User: I'm looking at a minibinder of 86 residues against a polyketide cyclase from Methylococcaceae, possibly one domain of the full protein. These are the two starting chains.
Target sequence: MDFKLPFEFSKPLAGEATEVISLPIQHVFLFVGEHFFQNYPKWALEVSYFELLDGPDVRVGAKAKQIRSDEQGKVASVLAVKEYQPVYRLIVEGIDAPFLQAYVMTEGESYGSTKLTFRFELMEVEMFMRPFEKLIRYAIEEGAENTVKNIKNLVMEVQERVQ
Starting binder: RKRRRLLKKLLKLLREFIFRFALGGGASAYKTVIPLIPVVHQFKNSRDDDDDDDDDDEFAEEIVEEIEEFAEFLKEKFEAKKKRLR

Predicted structure:
């Protein structure tokens, strides 16, 4: 069985997923975008340490340090806001690592709903990884699915508490 | 069930390897490949416990076979590099 037709080339190795959230786009963006620096460790479950380097405001150039923990130890990296476009898009990238995370929001098909798309990109692809690109994309996509589901559950949980 | 949990564990371990490798972790990332192999074996052995009830079994087996191929390739690549440095 074929996974997906690979469609190119000079492009990063990436995966994405979309979830529909039954809340207005302004509410979803407030949680994911405007309050990214407060909320990111809640949905990025491997993050064990998160430190704001430029204060709490999400703006282009604002940075945060993260430490991700796994069974083999800890890995540190610095995130920087690359693009901030309320209420539609937040893009962060690794300063000392070749990755990018994109959070894209559009109006959903149902009135008062939101489509949230999360995309993770590796900006460097080594030659030896080419025979396994489909597998790696599948693994990244599965992680992206978990991410949008985590966000959906969290933002719906906050709504229930207010009501 | 048990097989779905093992597949998710394999995919999580694969993502951890990918992230460490992307951070320039070359030989140190090799250690995160080692745990994949016993989990692949656990998945393959669980087939004897379940019979043909799952529509996804064929797809899951295909994914796990490719994960095994990837892990074995990396293991050989890093083992060959160690021998040349003796």
């Amino acid at each position: 069985m074929d996974f997906k037709l690979p469609f190119e080339f000079s492009k990063p190795l990436a995966g994405e997923a979309t979830e529909v959230i039954s809340l207005p786009i302004q509410h979803v963006f407030l949680f994911v975008g405007e309050h990214f620096f407060q909320n990111y460790p809640k949905w990025a479950l491997e993050v064990s340490y998160f430190e704001l380097l430029d204060g709490p405001d999400v703006r282009v150039g604002a940075k945060a340090k993260q430490i991700r923990s796994d069974e083999q130890g800890k890995v540190a990296s610095v995130l920087a806001v690359k693009e901030y476009q309320p209420v539609y898009r937040l893009i962060v990238e690794g300063i000392d690592a070749p990755f990018l995370q994109a959070y894209v929001m559009t109006e959903g098909e149902s009135y008062g709903s939101t489509k949230l798309t999360f995309r993770f990109e590796l900006m460097e692809v080594e030659m030896f990884m080419r025979p396994f690109e489909k597998l790696i994309r599948y693994a990244i996509e599965e992680g992206a699915e978990n991410t949008v589901k985590n966000i959906k559950n969290l933002v719906m949980e906050v709504q229930e508490r207010v009501q | 069930r048990k097989r779905r949990r093992l597949l998710k564990k394999l995919l999580k371990l694969l993502r951890e390897f990918i992230f460490r490798f992307a951070l320039g972790g070359g030989a140190s990332a090799y250690k995160t490949v080692i745990p994949l192999i016993p989990v692949v074996h656990q998945f393959k052995n669980s087939r004897d416990d379940d019979d043909d009830d799952d529509d996804d079994d064929e797809f899951a087996e295909e994914i796990v076979e490719e994960i095994e191929e990837f892990a074995e390739f990396l293991k050989e690549k890093f083992e060959a590099k160690k021998k040349r440095l003796r």
How does the binder sit?

Advisor: Everything here, structures and outcomes alike, is a likely but unverified prediction from a structural model, not a measurement. In that model, helix 1 and helix 3 of the binder do most of the work. On helix 1, L11, L14 and R15 lie against the target's Y138, A139 and E142, with R15 forming a salt bridge to E142. Further along, F19 rests on target F99 and F120, R20 pairs with target D70, and L23 meets target V75, S77 and A97. Helix 3 lays F59, I63, I67, F70, F73 and L74 along a greasy stripe of the target: F128, F132, L135 and Y138. Helix 2 adds little.

User: The first candidate is F70->K. F70 is on helix 3, against target F132 and L135. Does the F70->K variant bind the target more tightly than the starting design does?

Advisor: No, it is predicted to bind far less tightly, so the starting design stays the current lead. The model no longer settles on a confident placement for the binder, so there are no new contacts to read. The likely reason is that lysine puts a positive charge where a greasy ring had met greasy target side chains.

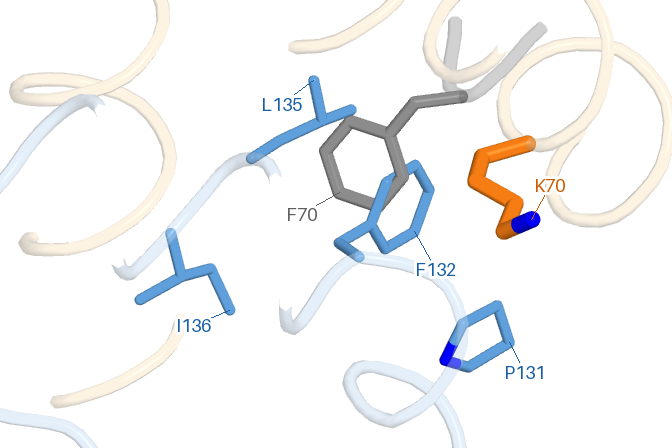
Close-up of F70->K near target P131, F132, L135 and I136, with the old side chain in gray, the new one in orange and the target in blue. Throughout, dashed lines are the polar contacts of just the one model drawn; only those that persist from model to model count as bonds in the text.

User: Next is R20->H on helix 1. R20 forms a salt bridge with target D70, hydrogen-bonds to the backbone of target G73, and touches Q72 and V75. Should R20->H be considered a gain-of-binding variant?

Advisor: Yes, it is predicted to gain binding, and it becomes the current lead. H20 keeps a hydrogen bond to target D70 and rests on D70, G73 and V75. Perhaps the smaller, less charged histidine suits this spot because it still answers the aspartate while lying against its neighbors.

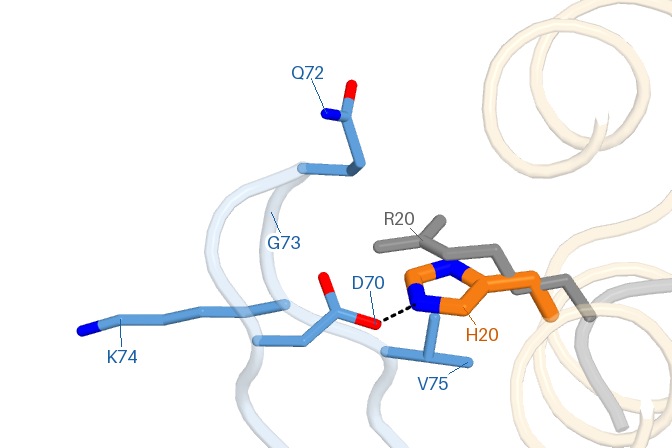
Close-up of R20->H near target D70, Q72, G73, K74 and V75.

User: The next candidate carries two mutations, F17->Y and E66->R. F17, on helix 1, only grazes target M129, while E66, on helix 3, lies on target L135. Does the pair strengthen the binding of the binder to the target?

Advisor: No, binding is predicted to get much weaker, and the current lead stays. The modelled pose is not trustworthy enough to show what either new side chain does. Because the two changes came together, the loss can't be pinned on one of them.

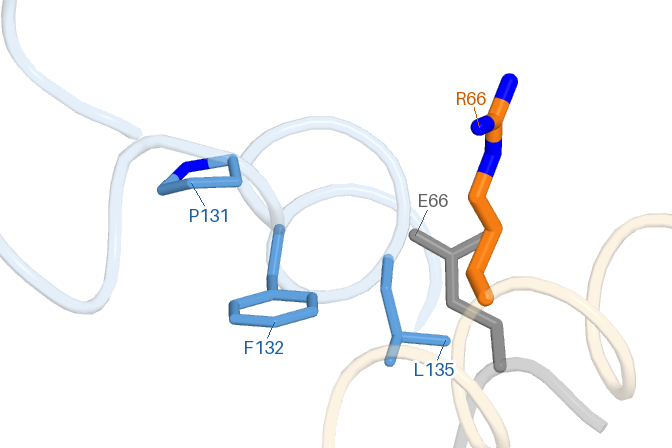
Close-up of E66->R near target P131, F132 and L135.

User: Now E16->H, on helix 1. E16 sits against target D70, with its negative charge uncomfortably near both D70 and target E46. Does this variant bind more tightly than the current lead?

Advisor: No, less tightly, according to the prediction, so E16 stays. That is surprising, because H16 trades the like-charge clash for a hydrogen bond to target D70, and H20 also reaches target K74. The contacts don't explain the loss. Removing an apparent repulsion is no guarantee of a better computed interface.

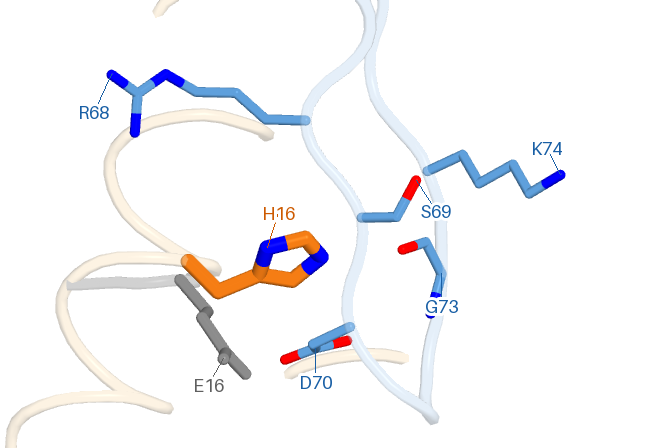
Close-up of E16->H near target R68, S69, D70, G73 and K74.

User: This candidate has four mutations: K8->Y, E16->F, L23->D and F73->L. K8 hardly meets target E142, E16 is beside target D70, L23 lies on target V75, S77, A97 and F99, and F73 on target F128 and F132. Should it be considered a gain-of-binding variant?

Advisor: No, it is predicted to lose binding heavily, and the current lead is unchanged. No reliable pose comes out. L23->D puts a negative charge among mostly nonpolar target residues, which may contribute, but nothing here separates it from the other three.

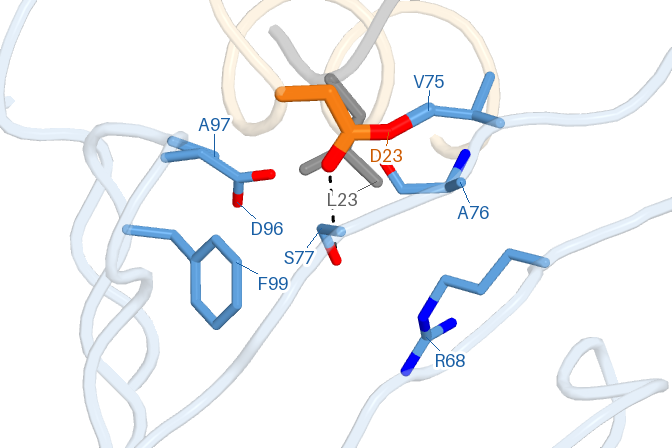
Close-up of L23->D near target R68, V75, A76, S77, D96, A97 and F99.

User: Another set of four: A22->T, I67->R, F70->Y and L74->F. A22 is at the edge of target A97, P98 and L122. The others are on helix 3, with I67 on target L135, F70 on F132 and L135, and L74 on F128. Does this set strengthen binding?

Advisor: No, binding is expected to become far weaker, so the current lead holds. The model again fails to commit to a pose. I67->R brings charge to a greasy contact and is a plausible contributor, though the set can't show which change matters.

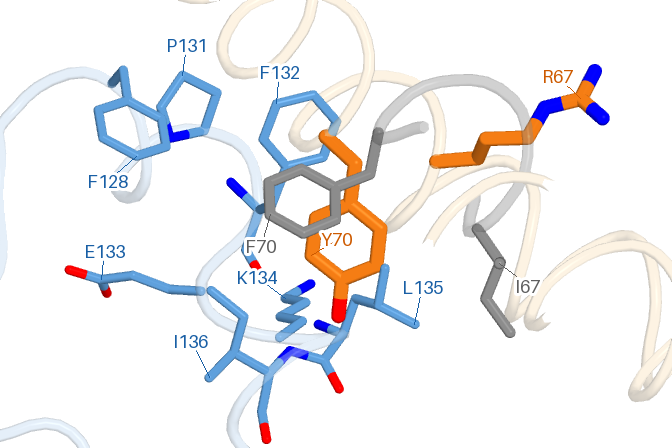
Close-up of F70->Y and I67->R, laid onto the earlier design's pose, near target F128, P131, F132, E133, K134, L135 and I136.

User: Next, L23->H alone. L23, near the end of helix 1, rests on target V75, S77, A97 and F99. Does the L23->H variant bind more tightly than the current lead?

Advisor: Yes, more tightly, by prediction, and it takes over as the current lead. H23 now lies on target R68, F99 and F120. One plausible reason is that its flat aromatic ring suits the two phenylalanines. There is a cost elsewhere, since R15 loses its hydrogen bond to the backbone of target A139.

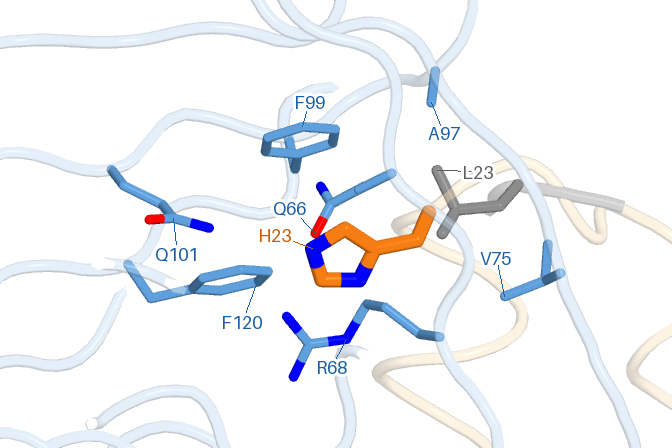
Close-up of L23->H near target Q66, R68, V75, A97, F99, Q101 and F120.

User: Then S28->G, on helix 2, where S28 has no steady contact with the target. Is this a gain-of-binding variant?

Advisor: No, binding is predicted to be neutral, and the current lead remains. G28 doesn't touch the target either, which fits the flat result. Small shifts appear elsewhere, such as a salt bridge from K12 to target E71, without a visible payoff.

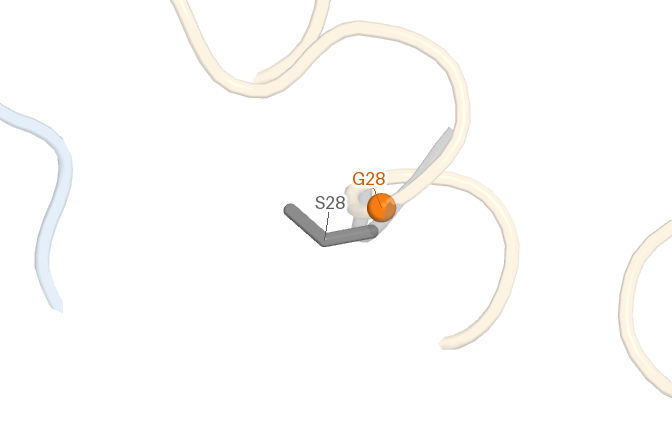
Close-up of S28->G, with no target residue close enough to be drawn.

User: Y30->L is also on helix 2. Y30 lies against target F128. Does the mutation strengthen the binding of the binder to the target?

Advisor: No, binding is predicted to get weaker, so Y30 stays. L30 only skims target F128, and contacts from F19, E66 and F70 thin out too. Leucine lacks the aromatic ring that tyrosine offers to the phenylalanine, which probably accounts for part of the loss.

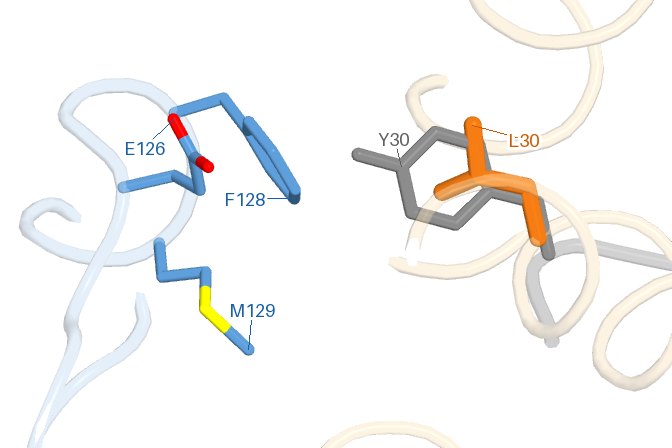
Close-up of Y30->L near target E126, F128 and M129.

User: The next candidate pairs F19->W with G26->N. F19, on helix 1, touches target F120 and G143, while G26, on helix 2, has no steady contact. Does this pair bind more tightly than the current lead?

Advisor: Yes, the prediction is tighter binding, and the pair is carried forward. W19 spreads over target R68, F99 and F120, and N26 hydrogen-bonds to target E126 and rests on F128. R15 also recovers its bond to the A139 backbone. The larger aromatic ring at 19 probably helps, but the pair doesn't show how the gain is shared.

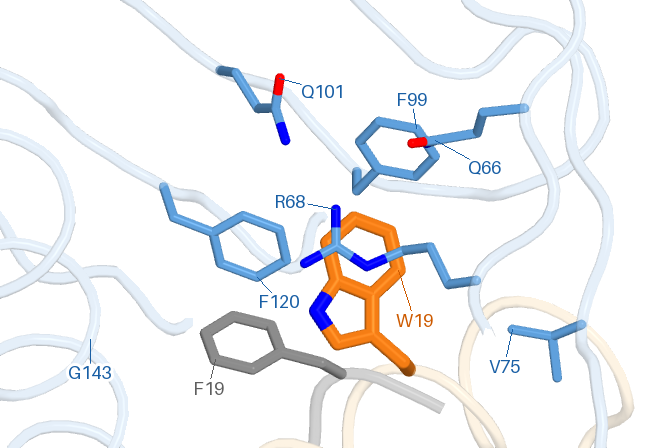
Close-up of F19->W near target Q66, R68, V75, F99, Q101, F120 and G143.

User: Four mutations now: R1->S, H20->R, H23->L and K31->P. R1 touches nothing steadily and K31 hardly meets target Q72. H20 hydrogen-bonds to target D70, and H23 to target S77 while lying on V75, A76 and A97. Should this be considered a gain-of-binding variant?

Advisor: No, binding is predicted to be neutral, and the current lead keeps its place. R20 restores the salt bridge to target D70, and L23 lies on V75, S77 and F99. Putting back both original residues costs nothing visible here, so the advantage of histidine at 20 and 23 may depend on the surrounding sequence, or be masked by the other two changes.

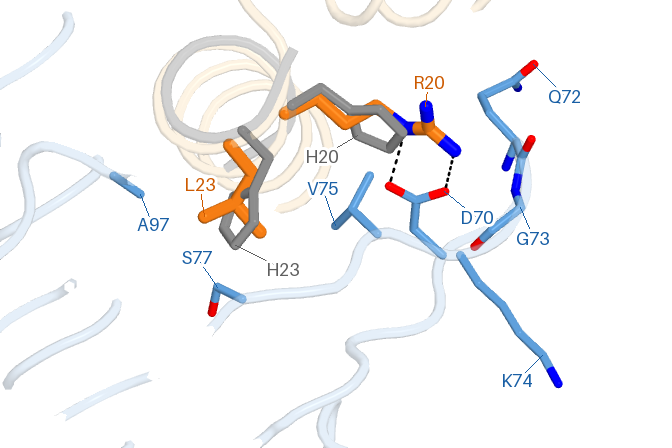
Close-up of H23->L and H20->R near target D70, Q72, G73, K74, V75, S77 and A97.

User: Now L11->F, on helix 1, where L11 sits on target Y138, A139 and E142. Does it strengthen binding?

Advisor: No, binding is predicted to weaken, and L11 stays. F11 touches the same three target residues, so its own contacts don't explain the drop. Elsewhere, F21 lets go of target L122. Perhaps the bulkier ring fits less comfortably.

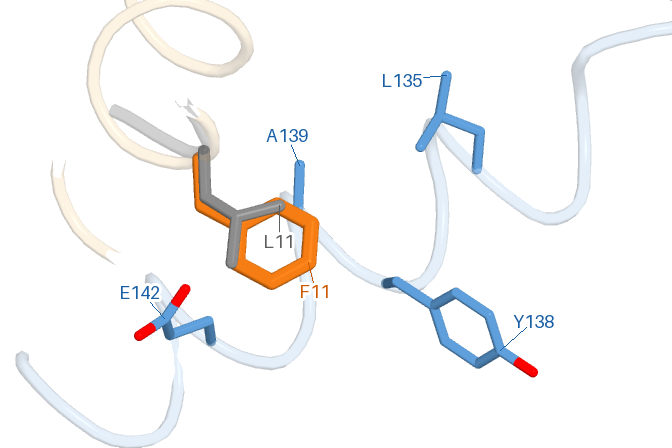
Close-up of L11->F near target L135, Y138, A139 and E142.

User: E69->D is a small change on helix 3. E69 barely reaches target F132. Does the E69->D variant bind more tightly than the current lead?

Advisor: No, far less tightly, in the model's estimate, so E69 is kept. D69 actually gains a firmer contact with target F132, while L11 and R15 lose contacts with A139. The charge is unchanged and the side chain is only shorter, so the contacts don't account for so large a fall.

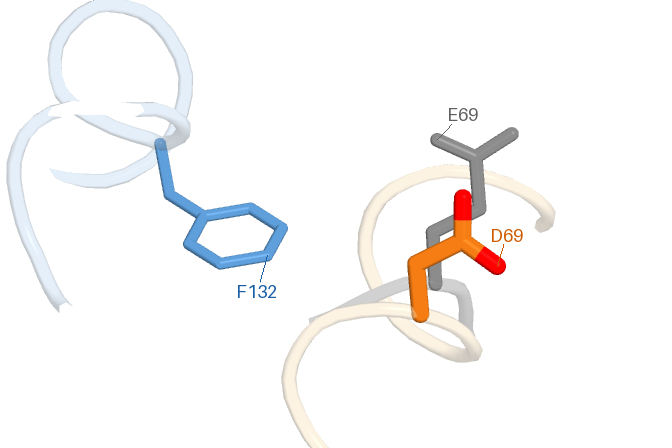
Close-up of E69->D near target F132.

User: The next set is L11->Y, H23->L, N26->L and L74->P. L11 lies on target Y138, A139 and E142, H23 on V75, A76, S77 and A97, and L74 on F128. N26 hydrogen-bonds to target E126. Is this a gain-of-binding variant?

Advisor: No, a large loss of binding is predicted, and the current lead stands. The binder has no dependable modelled position. Proline tends to disrupt helices, so L74->P in helix 3 is a reasonable suspect, but the four changes are not separated.

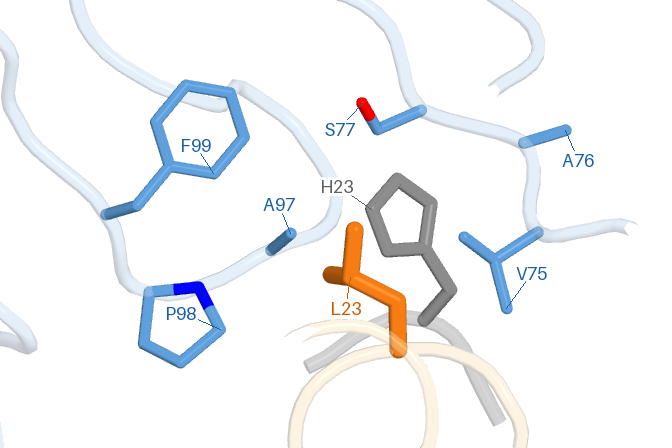
Close-up of H23->L near target V75, A76, S77, A97, P98 and F99.

User: Four again: R15->E, E66->K, I67->D and F73->Y. R15 forms the salt bridge with target E142, E66 and I67 lie on L135, and F73 on F128 and F132. Does this set strengthen the binding?

Advisor: No, binding is predicted to get far weaker, with no change of lead. No pose can be relied on. R15->E would set a negative charge facing target E142, a likely contributor, though the blame can't be divided among the four.

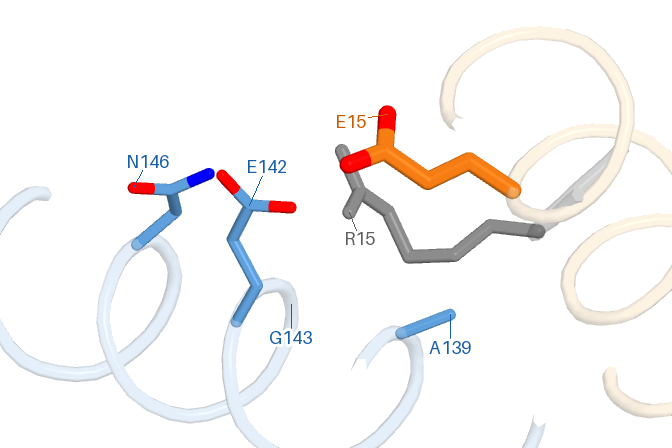
Close-up of R15->E near target A139, E142, G143 and N146.

User: And L14->I, N26->R, P35->T and F73->Y? L14 lies on target L135 and A139, N26 bonds to E126 and touches F128, P35 rests on Q72, and F73 on F128 and F132. Does this candidate bind more tightly than the current lead?

Advisor: Yes, more tightly, as predicted, so all four mutations are carried forward. I14 keeps the same contacts, R26 has no steady one, and T35 hardly meets Q72. Y73 holds both phenylalanines and adds a hydrogen bond to the backbone of target F128. That extra polar contact may help, but the gain belongs to the set.

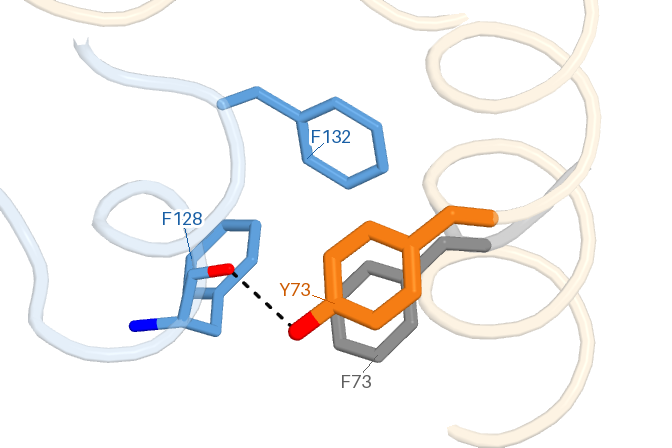
Close-up of F73->Y near target F128 and F132.

User: Where does that leave the design overall?

Advisor: This last lead is the best overall, predicted to bind far better than the starting design, with a confidently modelled interface. It carries L14->I, F19->W, R20->H, L23->H, G26->R, P35->T and F73->Y.
Final binder: RKRRRLLKKLLKLIREFIWHFAHGGRASAYKTVITLIPVVHQFKNSRDDDDDDDDDDEFAEEIVEEIEEFAEYLKEKFEAKKKRLR

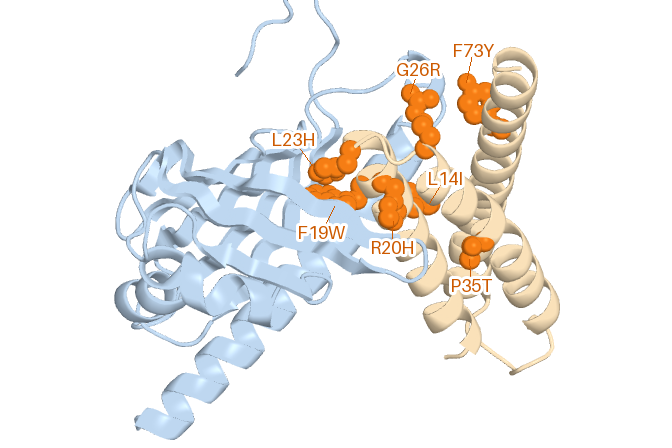
The whole final complex, with the target in pale blue, the binder in pale orange and the side chains that differ from the start as orange spheres.

User: So what does this target want from a binder?

Advisor: The predictions favor a greasy, partly aromatic helix 3 against target F128, F132, L135 and Y138. Position 70 should stay nonpolar, since lysine there was ruinous on its own. Position 73 appears to want an aromatic residue, and tyrosine is acceptable, although it features in both a better set and a failed one. Charge at 67 and proline at 74 are best avoided, with the caution that each was seen only in a group. E69 is worth keeping, for reasons the contacts don't reveal.

On helix 1, leucine is favored at 11 over the bulkier phenylalanine. R15 suits the acidic E142, though its reversal was never tested alone. Near target D70, position 20 needs a side chain that can bond to the acid: histidine beat arginine in the direct comparison, yet arginine returned without visible cost in a later set. Position 23 follows the same pattern with histidine and leucine, while aspartate appeared only in a failed group. A broad aromatic at 19 looks promising against F99 and F120. E16 is better left alone, despite its awkward charge.

Helix 2 matters less, but Y30 earns its place against F128, whereas position 28 can change freely between serine and glycine. The broader lesson is to match greasy with greasy and charge with opposite charge, then to test changes singly, because several of these predicted outcomes don't follow from the contacts.